Shaping a minibinder against an Enterococcus homing endonuclease domain

The target is a LAGLIDADG homing endonuclease domain-containing protein from Enterococcus, possibly just one domain of it. The binding site spans a helix near its N terminus, neighboring strands and loops, and both ends of the chain.

Target sequence: MGLKLSEQERKIATILSTGVVYTIIIDSSVDCQDPSKQNKLHKLGVWKYFNGKKNKGTLTSTLSKNELLDKLEFIFGKNMISLKKSNGSPFQGLPI

The binder has 83 residues in three helices, and starts as: DDDDDDEEEEARKEFKKLFKKIKKKIKEVKKKASSELIKFLEHILKNLKRFAKSEEDAEVIVNVVDLVLKLVELIEKNVKKKS

In silico complex, binder last:
Amino acid sequence: MGLKLSEQERKIATILSTGVVYTIIIDSSVDCQDPSKQNKLHKLGVWKYFNGKKNKGTLTSTLSKNELLDKLEFIFGKNMISLKKSNGSPFQGLPI
Amino acid sequence: DDDDDDEEEEARKEFKKLFKKIKKKIKEVKKKASSELIKFLEHILKNLKRFAKSEEDAEVIVNVVDLVLKLVELIEKNVKKKS
Repeated sequence: MGLKLSEQERKIATILSTGVVYTIIIDSSVDCQDPSKQNKLHKLGVWKYFNGKKNKGTLTSTLSKNELLDKLEFIFGKNMISLKKSNGSPFQGLPI
Repeated sequence: DDDDDDEEEEARKEFKKLFKKIKKKIKEVKKKASSELIKFLEHILKNLKRFAKSEEDAEVIVNVVDLVLKLVELIEKNVKKKS
């Protein structure tokens, strides 16, 4: 093993190599700015463009689609989630 | 709706900005990087280019590009500490 990455670098590289990007739309009736829900959301992966006002965002997560849907529905309620999986991991084959 | 179109266009602009920044940072890091780290950075850049060509949703692309930028910034910081 010739490559030495810090713990933080390795964590990000692992998400890039094993994670999947999802497009997520949460029903407009749901208040996505609730602080308790925001904390639970951040544990699911790395979010982008999720500001709470549009109930739409993208998430890079290591969870499968079914696992992610289950967790999101637990947070926001059944049938409140539209979830689209992007093509697979962008960085398969990373040397880590 | 019209808000979604504006977000897509903003994401395309953000992609171009971030991708250029990533390329510049990789070029600078390679000046001080080990051969193993250079290979890793080139692999990262190659995969990012491939992903950006294959993915149609700019917001999805920018999510990945932002993660790559975070990774490259951490690498840059750590390489500077060792110099």

All structures and outcomes here are a model's predictions, not laboratory measurements. Each step makes one or more swaps in the parent, the best design so far, and is compared with it.

What happens when the binder takes E to L at position 14, V to I at 60 and L to K at 71? E14, in helix 1, bonds to the target's K48 and Y49; in helix 3, V60 rests on target V21 and L71 on target E9 and I12. Predicted affinity falls sharply, and no reliable pose emerges. Removing a salt bridge and charging a packing position are both plausible causes. The parent stays.

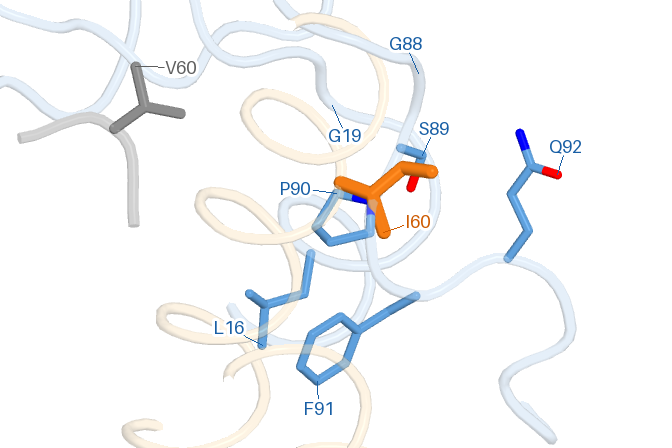
V to I at binder position 60, overlaid on the earlier pose near target L16, P90 and F91, with the old side chain gray, the new one orange and target residues blue. Each close-up shows one of several predicted models, with close polar atoms joined by dashes; the text follows the consensus of the predictions, so the two can differ.

How about F to Y at position 51, N to S at 63 and N to R at 78? F51, in helix 2, lies against target P90. In helix 3, N63 packs among target V21, K48 and T58 and hydrogen-bonds to T58 and T60, while N78 hydrogen-bonds to target E9. Predicted affinity rises, making this the parent. Y51 still meets P90, S63 keeps a bond to T58, and R78 forms a salt bridge with E9. That charge pairing may help, though no swap can be credited alone.

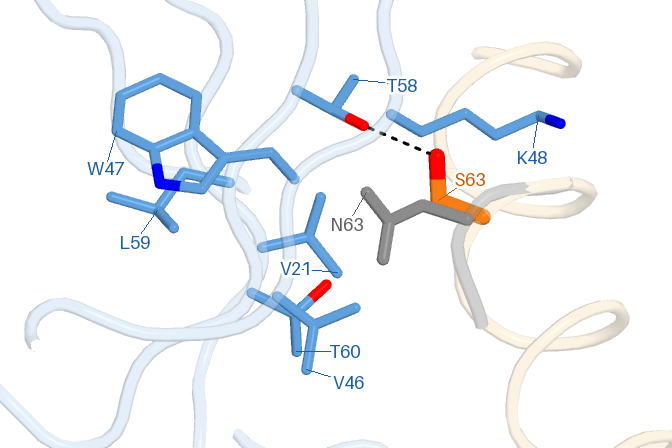
N to S at binder position 63, with target V21, K48, T58 and T60.

What comes of F to M at position 40, E to L at 59 and L to V at 71? F40, in helix 2, sits among the target's L3, L5, L94 and P95; E59 grazes target K56; L71 covers target E9 and I12. There is a large fall in predicted affinity, so the swaps are dropped. M40 only brushes target I96, L59 makes faint contacts, and V71 shifts to target L16. Weaker hydrophobic packing is a likely cause.

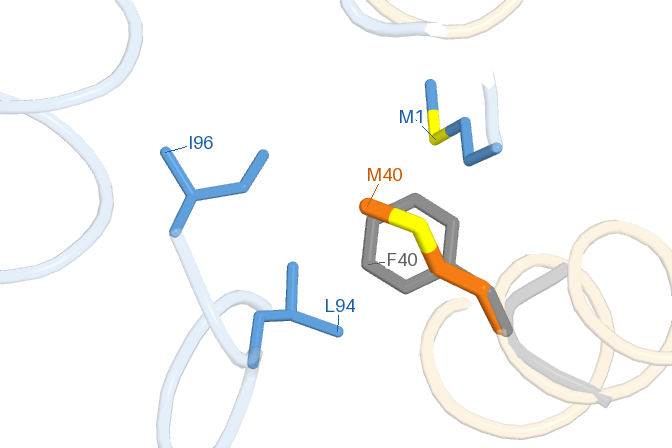
F to M at binder position 40, with the old binder overlaid on the new pose near target M1, L94 and I96.

How does the binder fare with F to I at position 40, L to T at 74 and I to F at 75? F40 spans the target's two ends, L74 touches target Q8 and E9, and I75 meets E9 through packing and a backbone hydrogen bond. Predicted affinity falls, and the parent is kept. I40 reaches only target L3 and I96, T74 hydrogen-bonds to E9, and F75 turns to target L5. Isoleucine may cover this patch less well than a broad ring, though the other swaps could contribute.

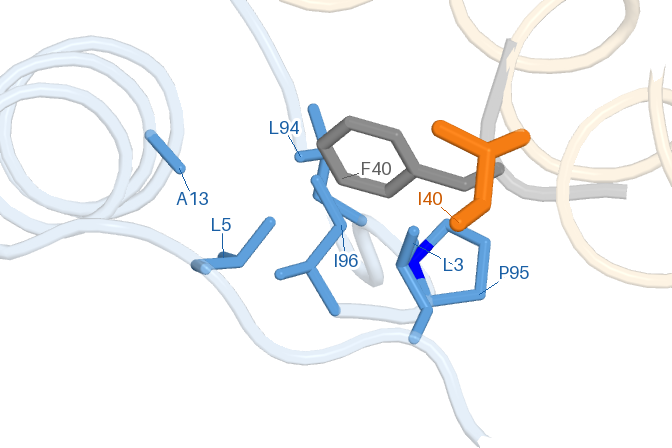
F to I at binder position 40, among target L3, L5, L94, P95 and I96.

What does R to Y at position 78 do alone? The arginine packs against target E9 and pairs with its charge. Predicted affinity falls steeply, and the arginine stays. Y78 lies against target K4 instead, and binder F40 loses target L5. A neutral ring cannot form the salt bridge, which probably helps hold this end of helix 3.

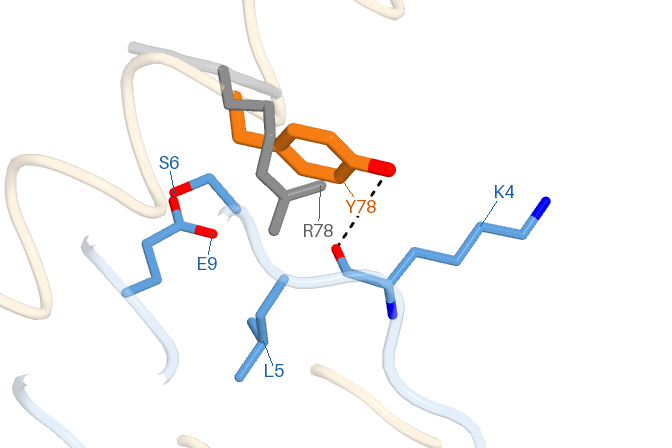
R to Y at binder position 78, near target K4 and E9.

What follows from E to D at position 7, L to A at 71 and I to L at 75? In this parent E7, in helix 1, pairs with target K53, while L71 and I75 both meet target E9 and L71 also meets I12. The fall in predicted affinity is large, with no dependable pose, and the variant is discarded. Alanine may leave a gap against the target's helix, but the swaps cannot be separated.

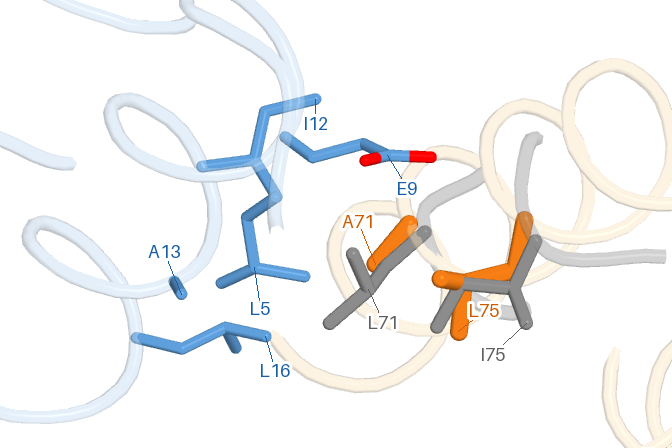
L to A at binder position 71 and I to L at 75, beside target E9, I12 and L16.

What about S to D at position 63, where serine hydrogen-bonds to target T58? Predicted affinity falls a long way, so serine remains. D63 bonds to both T58 and T60 of the target, so the contacts do not explain the loss. The similarly sized asparagine also reached both, which suggests that the trouble is a partly buried charge, costly to strip of water.

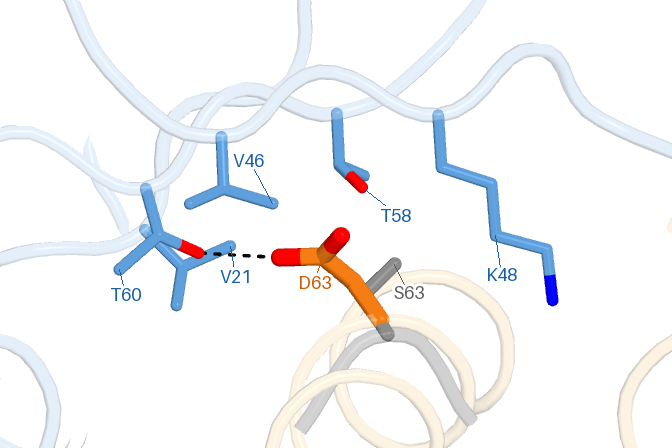
S to D at binder position 63, with target V21, T58 and T60.

Does V to T at position 29 matter? This helix 1 valine has no lasting contact with the target. Predicted affinity holds about level, and the parent stands. Threonine has a similar shape and likewise stays clear of the interface.

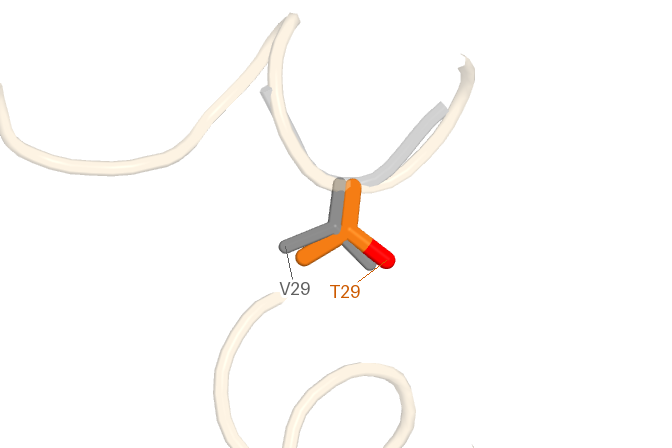
V to T at binder position 29, with no target residue close enough to draw.

Where do E to Q at position 8, L to E at 18 and I to V at 75 lead? The first two sit in helix 1 without steady target contacts, while I75 packs and bonds with target E9. Predicted affinity rises, and all three swaps carry forward. V75 keeps both interactions, Q8 and E18 still make none, and binder E7 gains a salt bridge to target K56. The swapped residues' own contacts do not explain the gain.

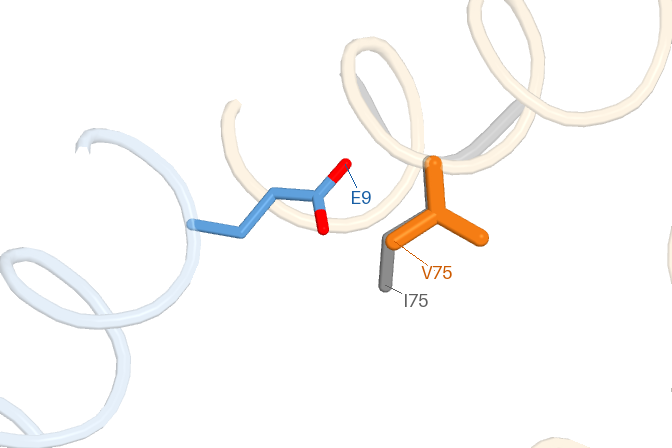
I to V at binder position 75, beside target E9.

What is the effect of L to M at position 48, V to I at 60 and R to H at 78? L48, in helix 2, touches target F91, V60 touches target V21, and R78 pairs with target E9. Predicted affinity falls heavily and the pose becomes uncertain, leaving the parent in place. Histidine is shorter and mostly neutral, so a lost salt bridge would fit the tyrosine result, though the other swaps may share the blame.

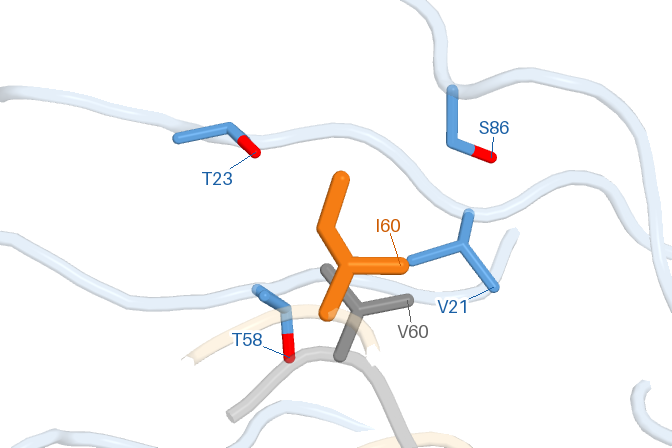
V to I at binder position 60, near target V21, T23, T58 and S86.

How do R to K at position 50, Y to I at 51 and E to D at 59 turn out? R50 hydrogen-bonds to the backbone of target P90, Y51 packs on that proline, and E59 lies against target Y49. A steep fall in predicted affinity rules them out. K50 loses its hold, I51 moves to target F91, and D59 pairs with target K56. Binder E7 also loses its salt bridges and E14 its bond to Y49, so the damage may extend beyond the swapped sites.

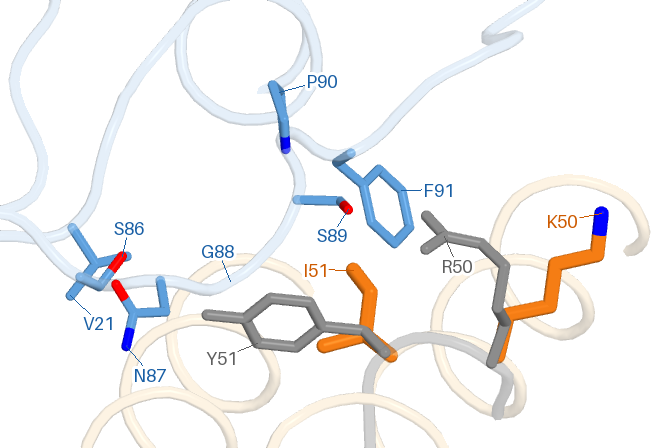
Y to I at binder position 51 and R to K at 50, along the target loop from S86 to F91.

What does H to S at position 43 bring? This helix 2 histidine bonds to the backbone of target Q92 and packs against G93 and L94. Predicted affinity rises, giving a new parent. S43 hardly reaches those residues, but binder Y51 moves from target P90 to G88 and S89, and binder E55 gains a backbone bond to target N87. The smaller side chain may let this target loop settle more comfortably.

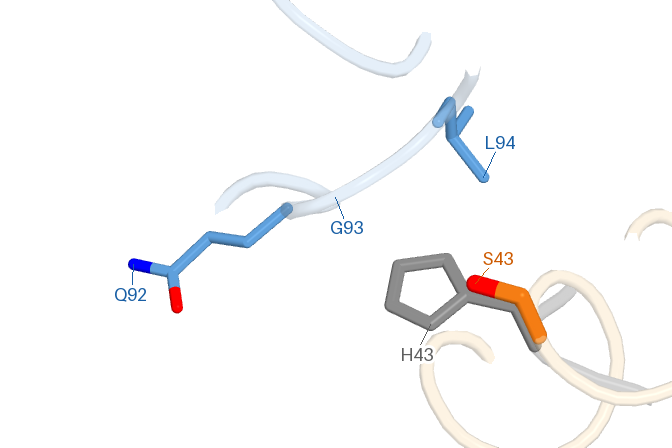
H to S at binder position 43, beside target Q92, G93 and L94.

What results from E to V at position 7, E to D at 36 and L to S at 67? E7 pairs with target K54 and K56, E36 in helix 2 touches target G2 and L3, and L67 in helix 3 nestles among target I12, L16, V46 and T60. Predicted affinity falls sharply, and nothing is kept. V7 loses contact, D36 retains L3, and S67 retains only L16. Lost salt bridges and an underfilled hydrophobic pocket are both likely costs.

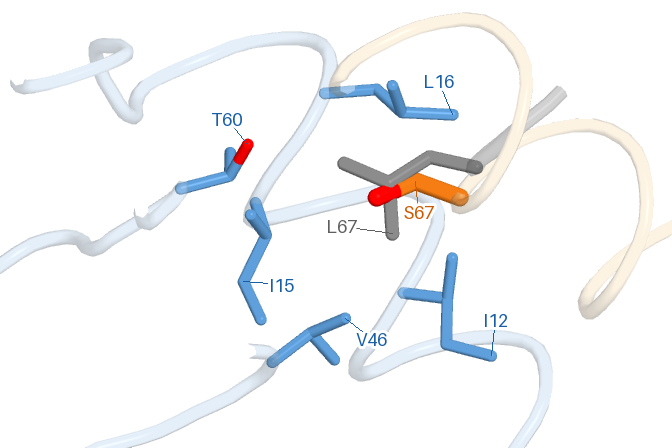
L to S at binder position 67, among target I12, L16, V46 and T60.

How do L to F at position 37, L to S at 48 and S to Y at 54 play out in helix 2? L37 touches target L3, L48 touches target F91, and S54 skims target G88. Predicted affinity falls far below the parent's, and the parent stays. F37 adds target L5, but S48 scarcely meets F91, Y54 finds no partner, and binder R50 and E55 lose their bonds to the target loop. A loosened grip on that loop may outweigh the added packing.

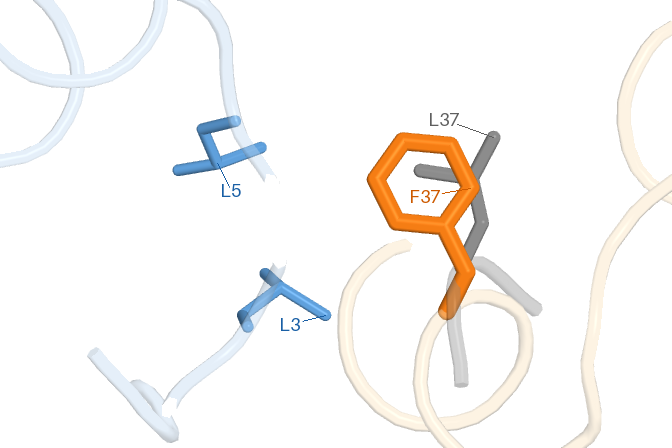
L to F at binder position 37, with target L3 and L5.

What changes with E to N at position 55? This glutamate, in the binder's loop after helix 2, bonds to the backbone of target N87 and G88. Predicted affinity is essentially unchanged, and E55 is retained. N55 lets go, but binder E56 picks up target S86 and N87, apparently compensating.

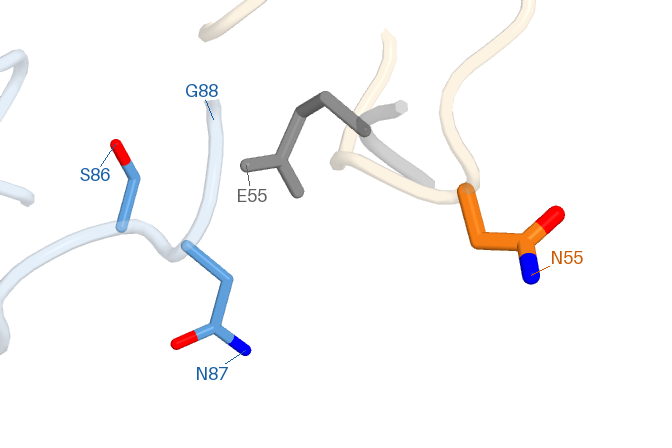
E to N at binder position 55, near target S86, N87 and G88.

What does E to L at position 14 do by itself? The glutamate forms a salt bridge with target K48 and a hydrogen bond to Y49. Predicted affinity takes a large fall, so the swap is rejected. L14 makes no steady contact, and binder E7 loses target K54. The acid seems to anchor helix 1, and its removal could account for much of the first step's loss.

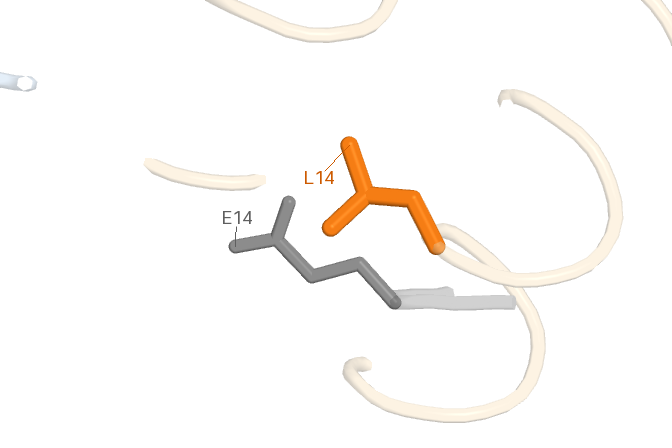
E to L at binder position 14, with the old binder overlaid on the new pose and no target residue close enough to draw.

And E to D at position 36 alone, where glutamate rests against target G2 and L3? Predicted affinity stays about the same, and the parent remains. D36 keeps both contacts, so the earlier loss involving this swap more likely came from position 7, position 67 or both.

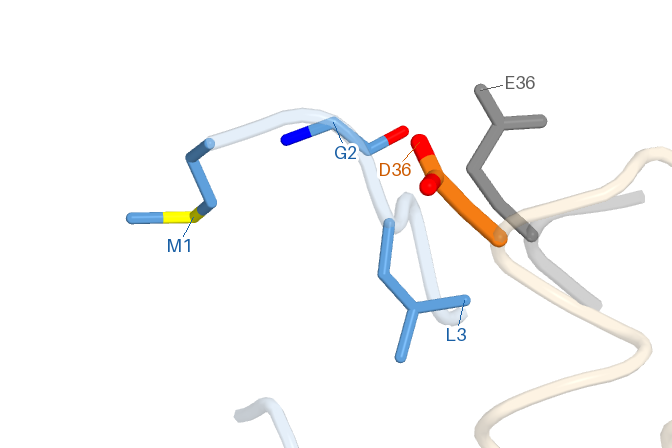
E to D at binder position 36, beside target M1, G2 and L3.

What happens with D to E at position 4, E to D at 14 and L to K at 71? D4, in helix 1, pairs with target K56, E14 holds target K48 and Y49, and L71 packs against target E9 and I12. Predicted affinity falls greatly, no trustworthy pose is found, and the parent is kept. Aspartate may be too short at 14, and lysine may suit the surface of I12 poorly, but neither is isolated.

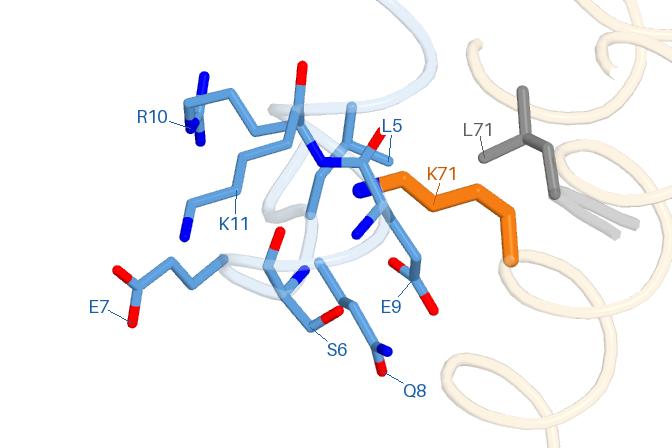
L to K at binder position 71, overlaid on the earlier pose near target L5, Q8 and E9.

The best design is the one made by H to S at position 43. It also carries Q8, E18, Y51, S63, V75 and R78 from earlier steps. Its predicted affinity is far above the starting design's, and its interface is modelled with confidence.

Final sequence: DDDDDDEQEEARKEFKKEFKKIKKKIKEVKKKASSELIKFLESILKNLKRYAKSEEDAEVIVSVVDLVLKLVELVEKRVKKKS

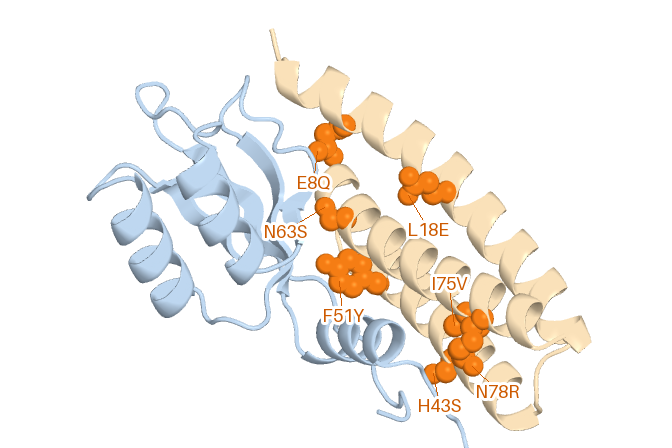
The final complex, with the target pale blue, the binder pale orange and side chains that differ from the start as orange spheres.

The predictions favor a hydrophobic center flanked by complementary charges. In the binder, F40 covers target L3, L5, L94 and P95; I44, L48, V64 and V68 surround target F91; and L67 and L71 pack against the target's helix around I12. Variants that shrink these positions or make them polar lose predicted affinity wherever tried, though always alongside other swaps.

Single swaps give firmer guidance. The predictions favor glutamate at binder position 14 for target K48 and Y49, arginine at 78 for target E9, neutral serine at 63 beside target T58, and a small side chain at 43 beside the target's Q92 to L94. Binder acids at 4 and 7, facing target K54 and K56, also look worth keeping, while positions 29, 36 and 55 tolerate the conservative swaps tried. They argue against leucine at 14, tyrosine at 78, aspartate at 63 and a return to the bulkier histidine at 43.